Biochemist: What surface does the binder cover on this putative glycosyltransferase from Rhodococcus? Here are the sequences.

Target: MTRPKLSVVIPAYNNAPYIEATVESVLGQDFGDFELIVADHSSTDGTADLLGKYAGDRRVTLLSTPAGGGAPRNWQRVTAEATGEYVKLVCGDDLLYPGALAAQVAALDAHPSAVAVASRRDILDARGTKMIGGRGLQGLSGLVPGEEAIRRTVRLGTNVFGEPMCVTMRRDALERAGGWDGRFPYLIDMASYTKVLFHGDLYALRQVVGGFRVSAGQWSVALVADQARQAKAYHRWVAGQLPGGLRAADVWQGNRRAELAALQRRVFYTVFRSRLSPP

Starting minibinder: MIEINSEDEFYRLLAYLMIEYSKDGGREELLDVLFELEKEFKKGKRKISLEEAFEILEKLPSKDYEKFKKIIKKAFEKFEKYKEKQEAKKQ

The two are predicted to dock like this:
């Protein structure tokens, strides 16, 4: 049985403006030992039709996911088809930069105790223009115990590991963790990384590996308030999971910083609303 | 003394503070200034002075007050220029 080194999985939903750029940013990588699995989640904007041109690429498997169940359903569906030693989820509107896959695979190969590698990303507007450069991994560099990385993201009140396109995980560690965890619907990525990091170290690779697009649909006032609430619930959950718990000061500071992140999102949406709308 | 005439203007002031904040590496004391300014705005406060922002900062445990005051001052100056440009466009 020939297992690829890496599975790249794309849960696509109504990504017609972006999906081709996303897929081509993966297929154009200088690392070649991967499979690409794309699951269209019953899109209504032509996403599935655009994906059809990749059906002839031997690295690509195209899937359909029935409507319903939200992001957790499609993330689990597309990930369940992965066979690689490593797995990476890329959302259908993100961009990988040249060298991203090679760098993250090399980091995991070089550090057997690491169950995940995380990197930084740029924040892009709807047109793909950089708004903020090099975000993520605050206070983390190199090989870090998984517990320490979890304590850091709690203390900072934000997802220091980044969106899924910033992270590559050992597939068996993700399986042992129970796959993608939807208990905090707006924090599927961070909650799932946390469970993976109970099984090993993080490698914090400070390279910028891609661009995360933001749009008006991602930044509603209701979403921002709910994300802060879920972040505080996540901190309470982590405090119950870690041996020795969390320091009360770190939870307090993390909760305060989660409220500040919600403020930052309100500012971002208000000030940059014209850049977050499609042309 | 800056008068905040809309929610949009308030969040633009915070944007200028956040820009200067990120240039300085995200210092904890500056986060508290942002938080307290929004808290007062939500209570209905619409006149904000540079001195009031300094008073918030001075209540925090810090050894770098003069550095943080320069950061806050720069953000207020940029916001004042933004407001002047917006008033000129209304002619």
């Amino acid at each position: 049985m020939t297992r690829p080194k890496l599975s790249v999985v794309i849960p696509a939903y109504n990504n017609a403006p972006y999906i081709e750029a996303t897929v081509e940013s993966v297929l154009g990588q200088d690392f070649g030992d991967f499979e690409l699995i794309v699951a269209d989640h019953s899109s209504t904007d032509g996403t599935a039709d655009l994906l059809g041109k990749y059906a002839g690429d031997r690295r690509v498997t195209l899937l359909s996911t029935p409507a319903g169940g939200g992001a957790p359903r499609n993330w689990q569906r597309v990930t369940a088809e992965a066979t690689g030693e490593y797995v990476k989820l890329v959302c259908g509107d993100d961009l990988l930069y040249p060298g991203a896959l090679a760098a993250q695979v090399a980091a995991l190969d070089a550090h057997p105790s690491a169950v995940a590698v995380a990197s930084r990303r740029d924040i892009l507007d709807a047109r793909g223009t950089k708004m903020i450069g090099g975000r993520g991994l605050q206070g983390l560099s190199g090989l870090v115990p998984g517990e320490e990385a979890i304590r850091r993201t709690v203390r900072l009140g934000t997802n220091v590991f980044g969106e899924p396109m910033c992270v590559t995980m050992r597939r068996d560690a993700l399986e042992r963790a129970g796959g993608w965890d939807g208990r905090f619907p707006y924090l599927i990525d961070m909650a799932s990384y946390t469970k993976v990091l109970f099984h090993g170290d993080l490698y914090a690779l400070r390279q910028v590996v891609g661009g995360f697009r933001v749009s008006a649909g991602q930044w509603s006032v209701a979403l921002v308030a709910d994300q802060a609430r879920q972040a505080k619930a996540y901190h309470r959950w982590v405090a119950g999971q870690l041996p020795g718990g969390l320091r009360a000061a770190d939870v307090w500071q993390g909760n305060r910083r989660a409220e500040l992140a919600a403020l930052q999102r309100r500012v971002f949406y208000t000030v940059f609303r014209s850049r977050l709308s499609p042309p | 003394m800056i008068e905040i005439n809309s929610e949009d203007e308030f969040y633009r002031l915070l944007a200028y503070l956040m820009i200067e904040y990120s240039k300085d590496g995200g210092r904890e004391e500056l986060l508290d200034v942002l938080f307290e300014l929004e808290k007062e705005f939500k209570k209905g406060k619409r006149k904000i002075s540079l001195e009031e922002a300094f008073e918030i900062l001075e209540k925090l445990p810090s050894k770098d007050y003069e550095k943080f005051k320069k950061i806050i001052k720069k953000a207020f100056e940029k916001f004042e220029k933004y407001k002047e440009k917006q008033e000129a466009k209304k002619q």

Structural biologist: Mainly a helical face where Leu260, Leu263, Val267 and Val271 lie among arginines, covered by the binder's first two helices. Residues numbered above 200 are the target's; the others we discuss are the binder's. Every structure and binding effect here is computed, not measured. Each design is compared with the template, the best one up to that point.

Biochemist: What happens with alanine in place of Glu28, which forms a salt bridge with Arg256?

Structural biologist: Predicted binding is about the same, so the template stays. Ala28 hardly reaches Arg256, while Phe35 picks up Leu263. That bridge seems dispensable, perhaps because Asp32 also pairs with Arg256.

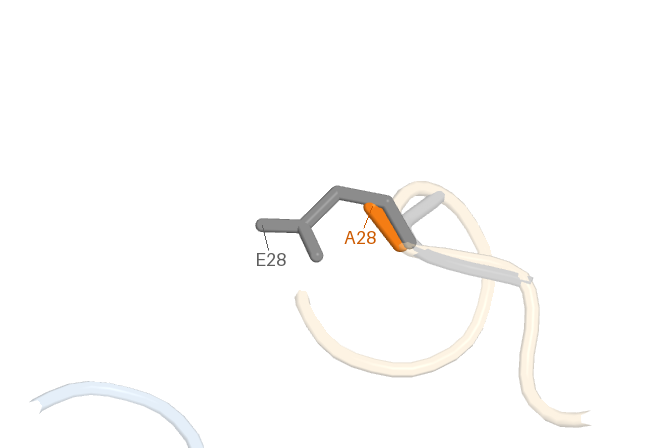
Alanine in place of Glu28, with the old binder overlaid on the new pose and no target residue near enough to draw; close-ups show old side chains gray, new ones orange and target residues blue. Only one of the repeated predictions is pictured each time, with dashes for its possible hydrogen bonds; the text counts only contacts that most of the models share.

Biochemist: And leucine in place of Met18, which lies against Leu263, Gln264 and Val267?

Structural biologist: This design is predicted to bind more tightly and becomes the template. Leu18 keeps Gln264 and Val267. Being less flexible than methionine, it may settle there at a lower cost.

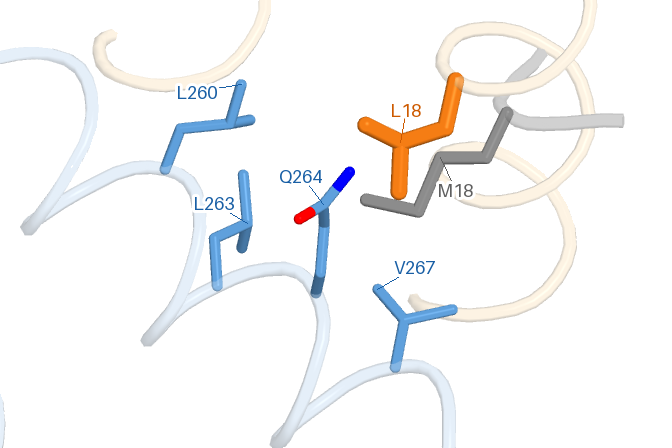
Leucine in place of Met18, with target Leu260, Leu263, Gln264 and Val267.

Biochemist: What about phenylalanine in place of Gly26, tyrosine in place of Leu31 and methionine in place of Leu34? Gly26 is in a loop without lasting target contact; the leucines touch Leu260 and Leu263 respectively.

Structural biologist: The prediction hardly moves, and none is kept. Tyr31 holds Leu260 and hydrogen-bonds to Gln264, Met34 holds Leu263, and Phe26 finds no partner. The added hydrogen bond brings no evident net benefit.

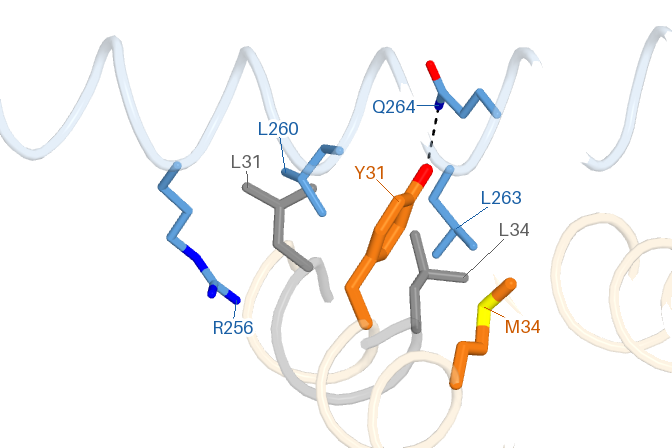
Tyrosine at 31 and methionine at 34, with target Arg256, Leu260, Leu263 and Gln264.

Biochemist: Take aspartate in place of Arg12, glutamate in place of Tyr21, alanine in place of Leu34 and tyrosine in place of Glu38. The originals touch Val271, Leu260, Leu263 and, for Glu38, both Leu263 and Arg266.

Structural biologist: A large predicted loss, so we keep the template. The binder cannot be placed reliably, leaving the new contacts unknown. Putting charge beside Leu260 and trimming the cover over Leu263 could both hurt.

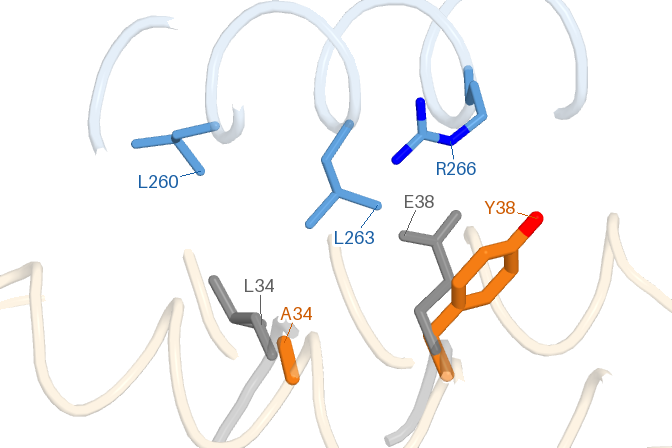
Tyrosine at 38 and alanine at 34, overlaid on the template's pose, with target Leu260, Leu263 and Arg266.

Biochemist: Suppose we put tyrosine in place of Glu7, methionine in place of Leu14, valine in place of Leu18 and arginine in place of Leu31. Glu7 grazes Thr270, Leu14 meets Leu263, Leu18 meets Gln264 and Val267, and Leu31 meets Leu260.

Structural biologist: That design is predicted to bind far more weakly and is dropped. Its placement is uncertain. Arg31 would bring positive charge near Arg256 and Arg257, and valine may be too short, but neither is tested alone.

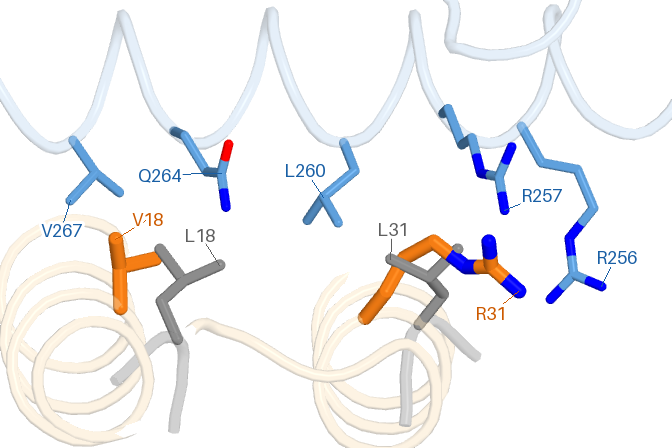
Arginine at 31 and valine at 18, with target Arg256, Arg257, Leu260, Gln264 and Val267.

Biochemist: How does methionine in place of Leu31 fare, given that leucine's contact with Leu260?

Structural biologist: It gives a predicted gain and joins the template. Met31 touches the same Leu260, so the contacts alone don't explain it. A longer, flexible, nonpolar chain may fit that spot better.

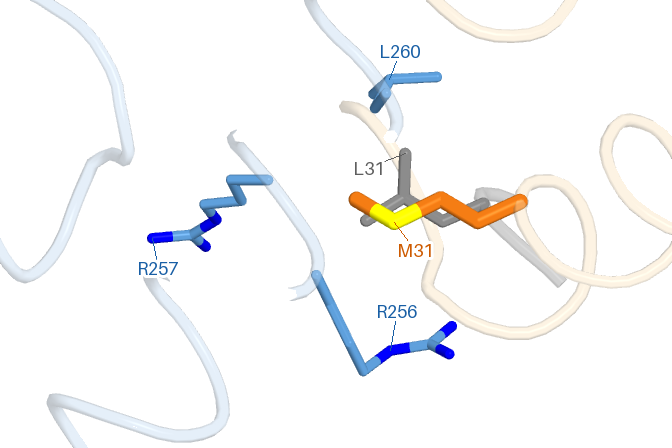
Methionine in place of Leu31, with target Arg256, Arg257 and Leu260.

Biochemist: Consider aspartate in place of Glu7, leucine in place of Met31, leucine in place of Glu38 and tyrosine in place of Lys42. Glu7 skims Thr270 and Arg273, Met31 covers Leu260, Glu38 pairs with Arg266, and Lys42 sits near that same positive charge.

Structural biologist: Predicted binding falls sharply, with no trustworthy placement, and the template stands. Reverting position 31 undoes a gain, but earlier designs docked with leucine there, so the other changes probably contribute.

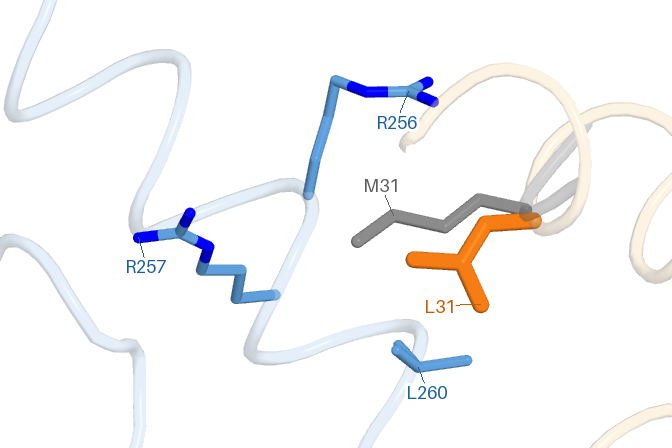
Leucine in place of Met31, overlaid on the template's pose, with target Arg256, Arg257 and Leu260.

Biochemist: What of methionine in place of Leu14, leucine in place of Phe35 and histidine in place of Glu38? Leu14 touches Leu263 and Val267, Phe35 touches Glu259, Leu260 and Leu263, and Glu38 bridges to Arg266.

Structural biologist: Together they are predicted to bind more tightly, and all carry forward. Met14 and His38 rest against Leu263, as Tyr11 now does, while Leu35 keeps Glu259 and Leu260. Glu7 takes over the bridge to Arg266, and Asp8 reaches Thr270. Repacking around Leu263 may be the benefit, though no single change can claim it.

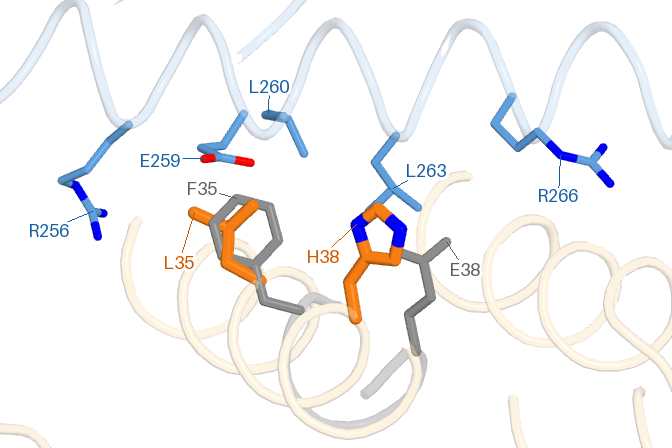
Leucine at 35 and histidine at 38, with target Arg256, Glu259, Leu260, Leu263 and Arg266.

Biochemist: Then aspartate in place of Glu7, isoleucine in place of Leu34, leucine in place of Lys42 and leucine in place of Phe68? Glu7 pairs with Arg266, Leu34 touches Leu260 and Leu263, Lys42 pairs with Glu259, and Phe68 has no regular target partner.

Structural biologist: The result is a predicted gain, making this the template. Asp7 and Ile34 make only glancing contacts and Leu68 nothing persistent, but Leu42 and Phe41 now meet Val221. That added hydrophobic patch plausibly outweighs the lost salt bridges.

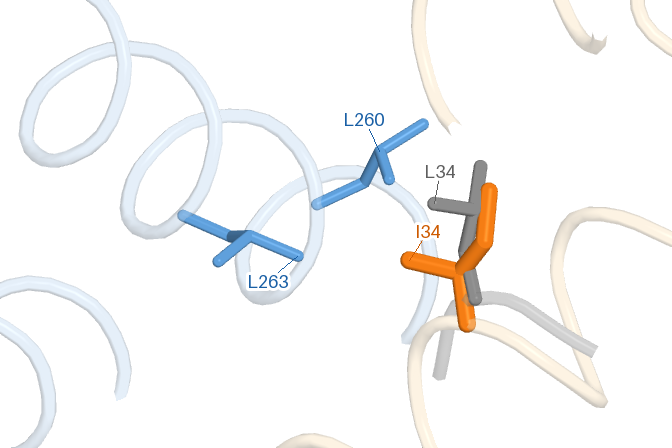
Isoleucine in place of Leu34, with target Leu260 and Leu263.

Biochemist: How about leucine in place of Tyr21, aspartate in place of Glu28 and valine in place of Leu35? Tyr21 touches Leu260; Glu28 bridges to Arg256 and Arg257, with a backbone hydrogen bond to Arg256; Leu35 touches Arg256, Glu259 and Leu260.

Structural biologist: The predicted loss is large, and they are discarded. Leu21 scarcely reaches Leu260, Asp28 only brushes Gln253, and both Val35 and Met31 lose Arg256. Since alanine was tolerated at 28, I suspect the thinner packing around Leu260.

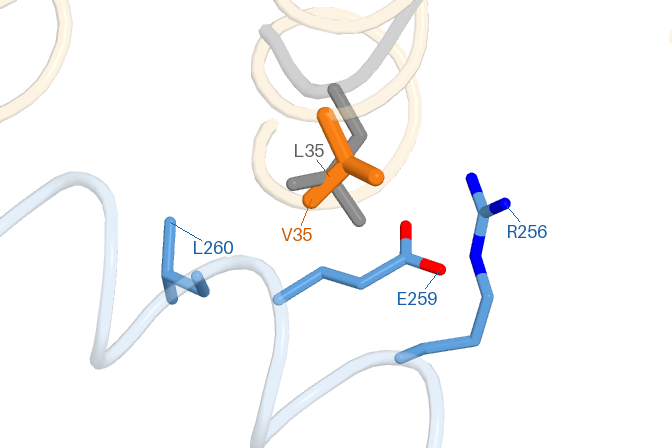
Valine in place of Leu35, with target Arg256, Glu259 and Leu260.

Biochemist: And glutamate in place of Lys67, on the fourth helix, without a lasting target contact?

Structural biologist: No appreciable difference is predicted, so Lys67 stays. Glu67 doesn't engage the target either, which probably explains it, although Glu28 loses its bridge to Arg257.

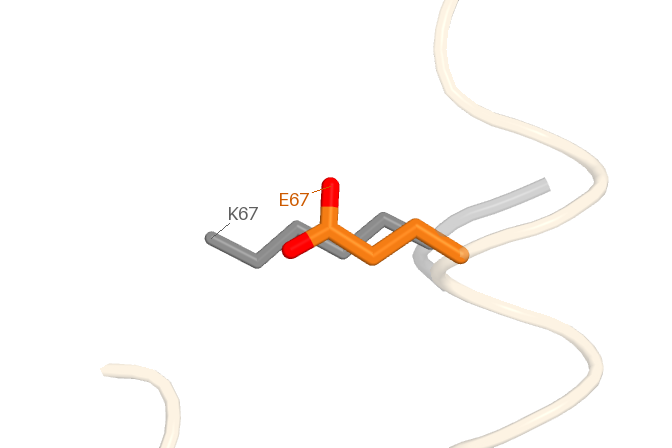
Glutamate in place of Lys67, with no target residue near enough to draw.

Biochemist: What follows from tryptophan in place of Leu18, methionine in place of Tyr21, valine in place of Leu35 and phenylalanine in place of Leu42? Leu18 contacts Gln264 and Val267, Tyr21 and Leu35 flank Leu260, and Leu42 contacts Val221.

Structural biologist: The design is predicted to bind much more weakly and is set aside. No dependable arrangement emerges. Tryptophan may crowd its site while the changes at 21 and 35 uncover Leu260.

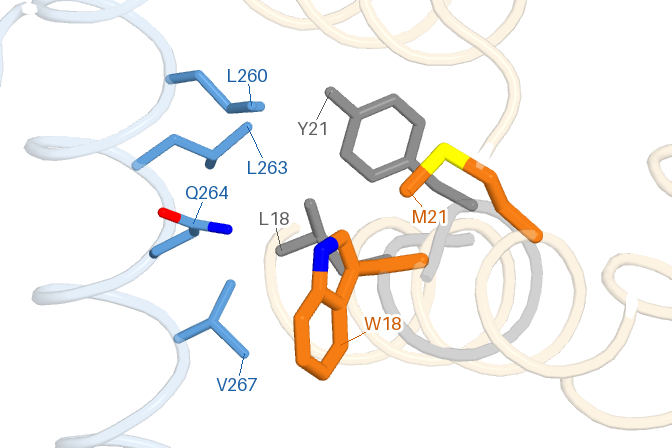
Tryptophan at 18 and methionine at 21, overlaid on the template's pose, with target Leu260, Leu263, Gln264 and Val267.

Biochemist: Take lysine in place of Glu28, glutamine in place of Met31, glutamate in place of Asp32 and tryptophan in place of Leu42. Both acids pair with Arg256, Met31 touches Arg256 and Leu260, and Leu42 touches Val221.

Structural biologist: A steep predicted loss leaves the template as it is. Lys28 shifts to Gln253, while Gln31 and Glu32 keep their partners. Trp42 merely grazes Arg266, Phe41 leaves Val221, and Asp8 loses Arg266. Likely costs include the vacated Val221 patch, a polar group on Leu260 and lysine near arginines.

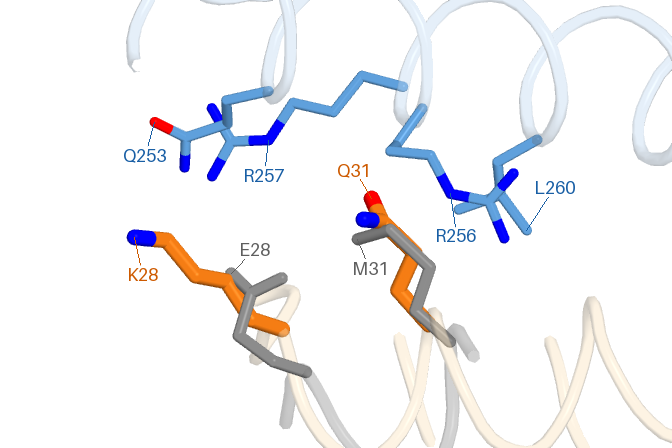
Glutamine at 31 and lysine at 28, with target Gln253, Arg256, Arg257 and Leu260.

Biochemist: What about aspartate in place of Ala15, alanine in place of Leu18 and glutamine in place of Tyr21? Ala15 lightly contacts Val267 and Val271, Leu18 meets Gln264 and Val267, and Tyr21 meets Leu260.

Structural biologist: This is predicted to bind far more weakly, and nothing is retained. The model gives no credible docking. Charge beside the valines, a gap at 18 and less cover for Leu260 could each disrupt the hydrophobic interface.

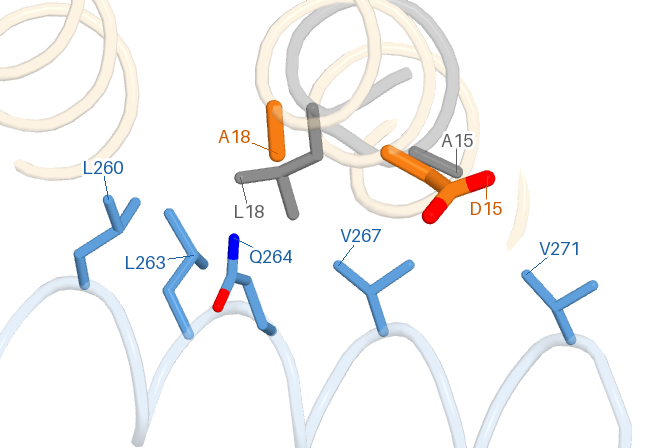
Alanine at 18 and aspartate at 15, with target Leu260, Leu263, Gln264, Val267 and Val271.

Biochemist: And glutamate in place of Gly26, the loop residue without a target partner?

Structural biologist: Predicted binding is essentially level, and glycine remains. Like phenylalanine earlier, Glu26 forms no stable contact, so this position seems to lie outside the interface.

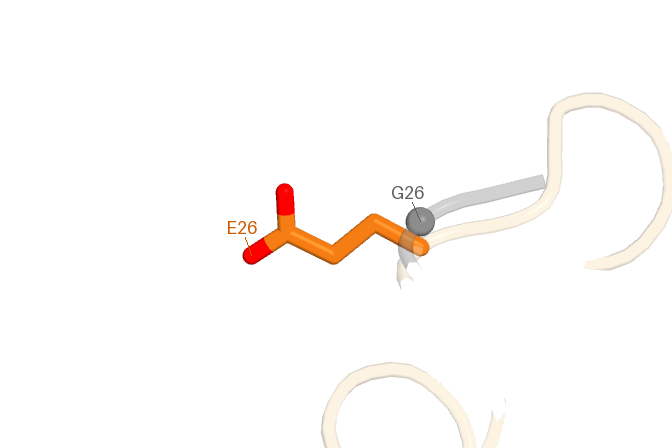
Glutamate in place of Gly26, with no target residue near enough to draw.

Biochemist: Consider proline in place of Glu28, alanine in place of Asp32, methionine in place of Ile34 and glutamate in place of Lys74. Glu28 engages Arg256 and Arg257, Asp32 engages Arg256, Ile34 skims Leu260 and Leu263, and Lys74 has no steady partner.

Structural biologist: Neither gain nor loss is predicted, and the template holds. Pro28 and Ala32 let go of the target, Met31 loses Arg256, Met34 still only skims, and Glu74 stays unengaged. These salt bridges apparently add little, perhaps because water competes for exposed charges.

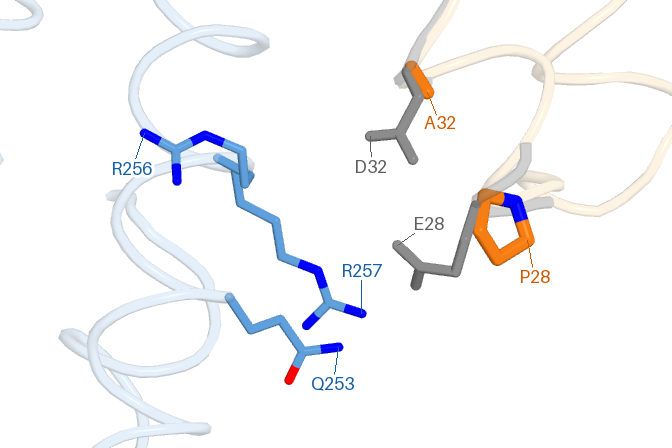
Proline at 28 and alanine at 32, with target Gln253, Arg256 and Arg257.

Biochemist: Which design is best overall?

Structural biologist: The template carrying Asp7, Met14, Leu18, Met31, Ile34, Leu35, His38, Leu42 and Leu68. It is predicted to bind far more tightly than the start, with a confidently modelled interface.

Final sequence: MIEINSDDEFYRLMAYLLIEYSKDGGREELMDVILELHKEFLKGKRKISLEEAFEILEKLPSKDYEKLKKIIKKAFEKFEKYKEKQEAKKQ

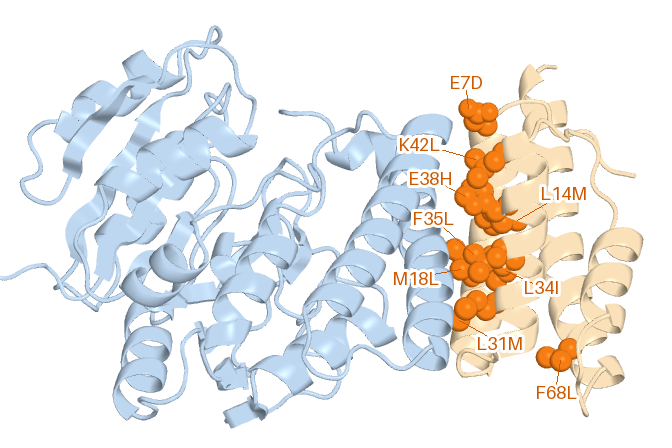
The final complex, target pale blue and binder pale orange, with side chains that differ from the start as orange spheres.

Biochemist: So what does this target want from a binder?

Structural biologist: The predictions favor well-fitted, largely nonpolar cover along its helix. Leucine at 18, against Gln264 and Val267, and methionine at 31, against Leu260, each gave a predicted gain alone. Tyr21 and Leu35 also cover Leu260; Tyr11, Met14 and His38 surround Leu263; and Phe41 and Leu42 extend to Val221. Asp8 pairs with Arg266 and Arg273, whereas the acids at 28 and 32 look optional.

The predictions argue against replacing Tyr21, much smaller or bulkier residues at 18, valine at 35, aromatics at 42, and charge beside the target's leucines and valines, though those warnings all come from combined changes.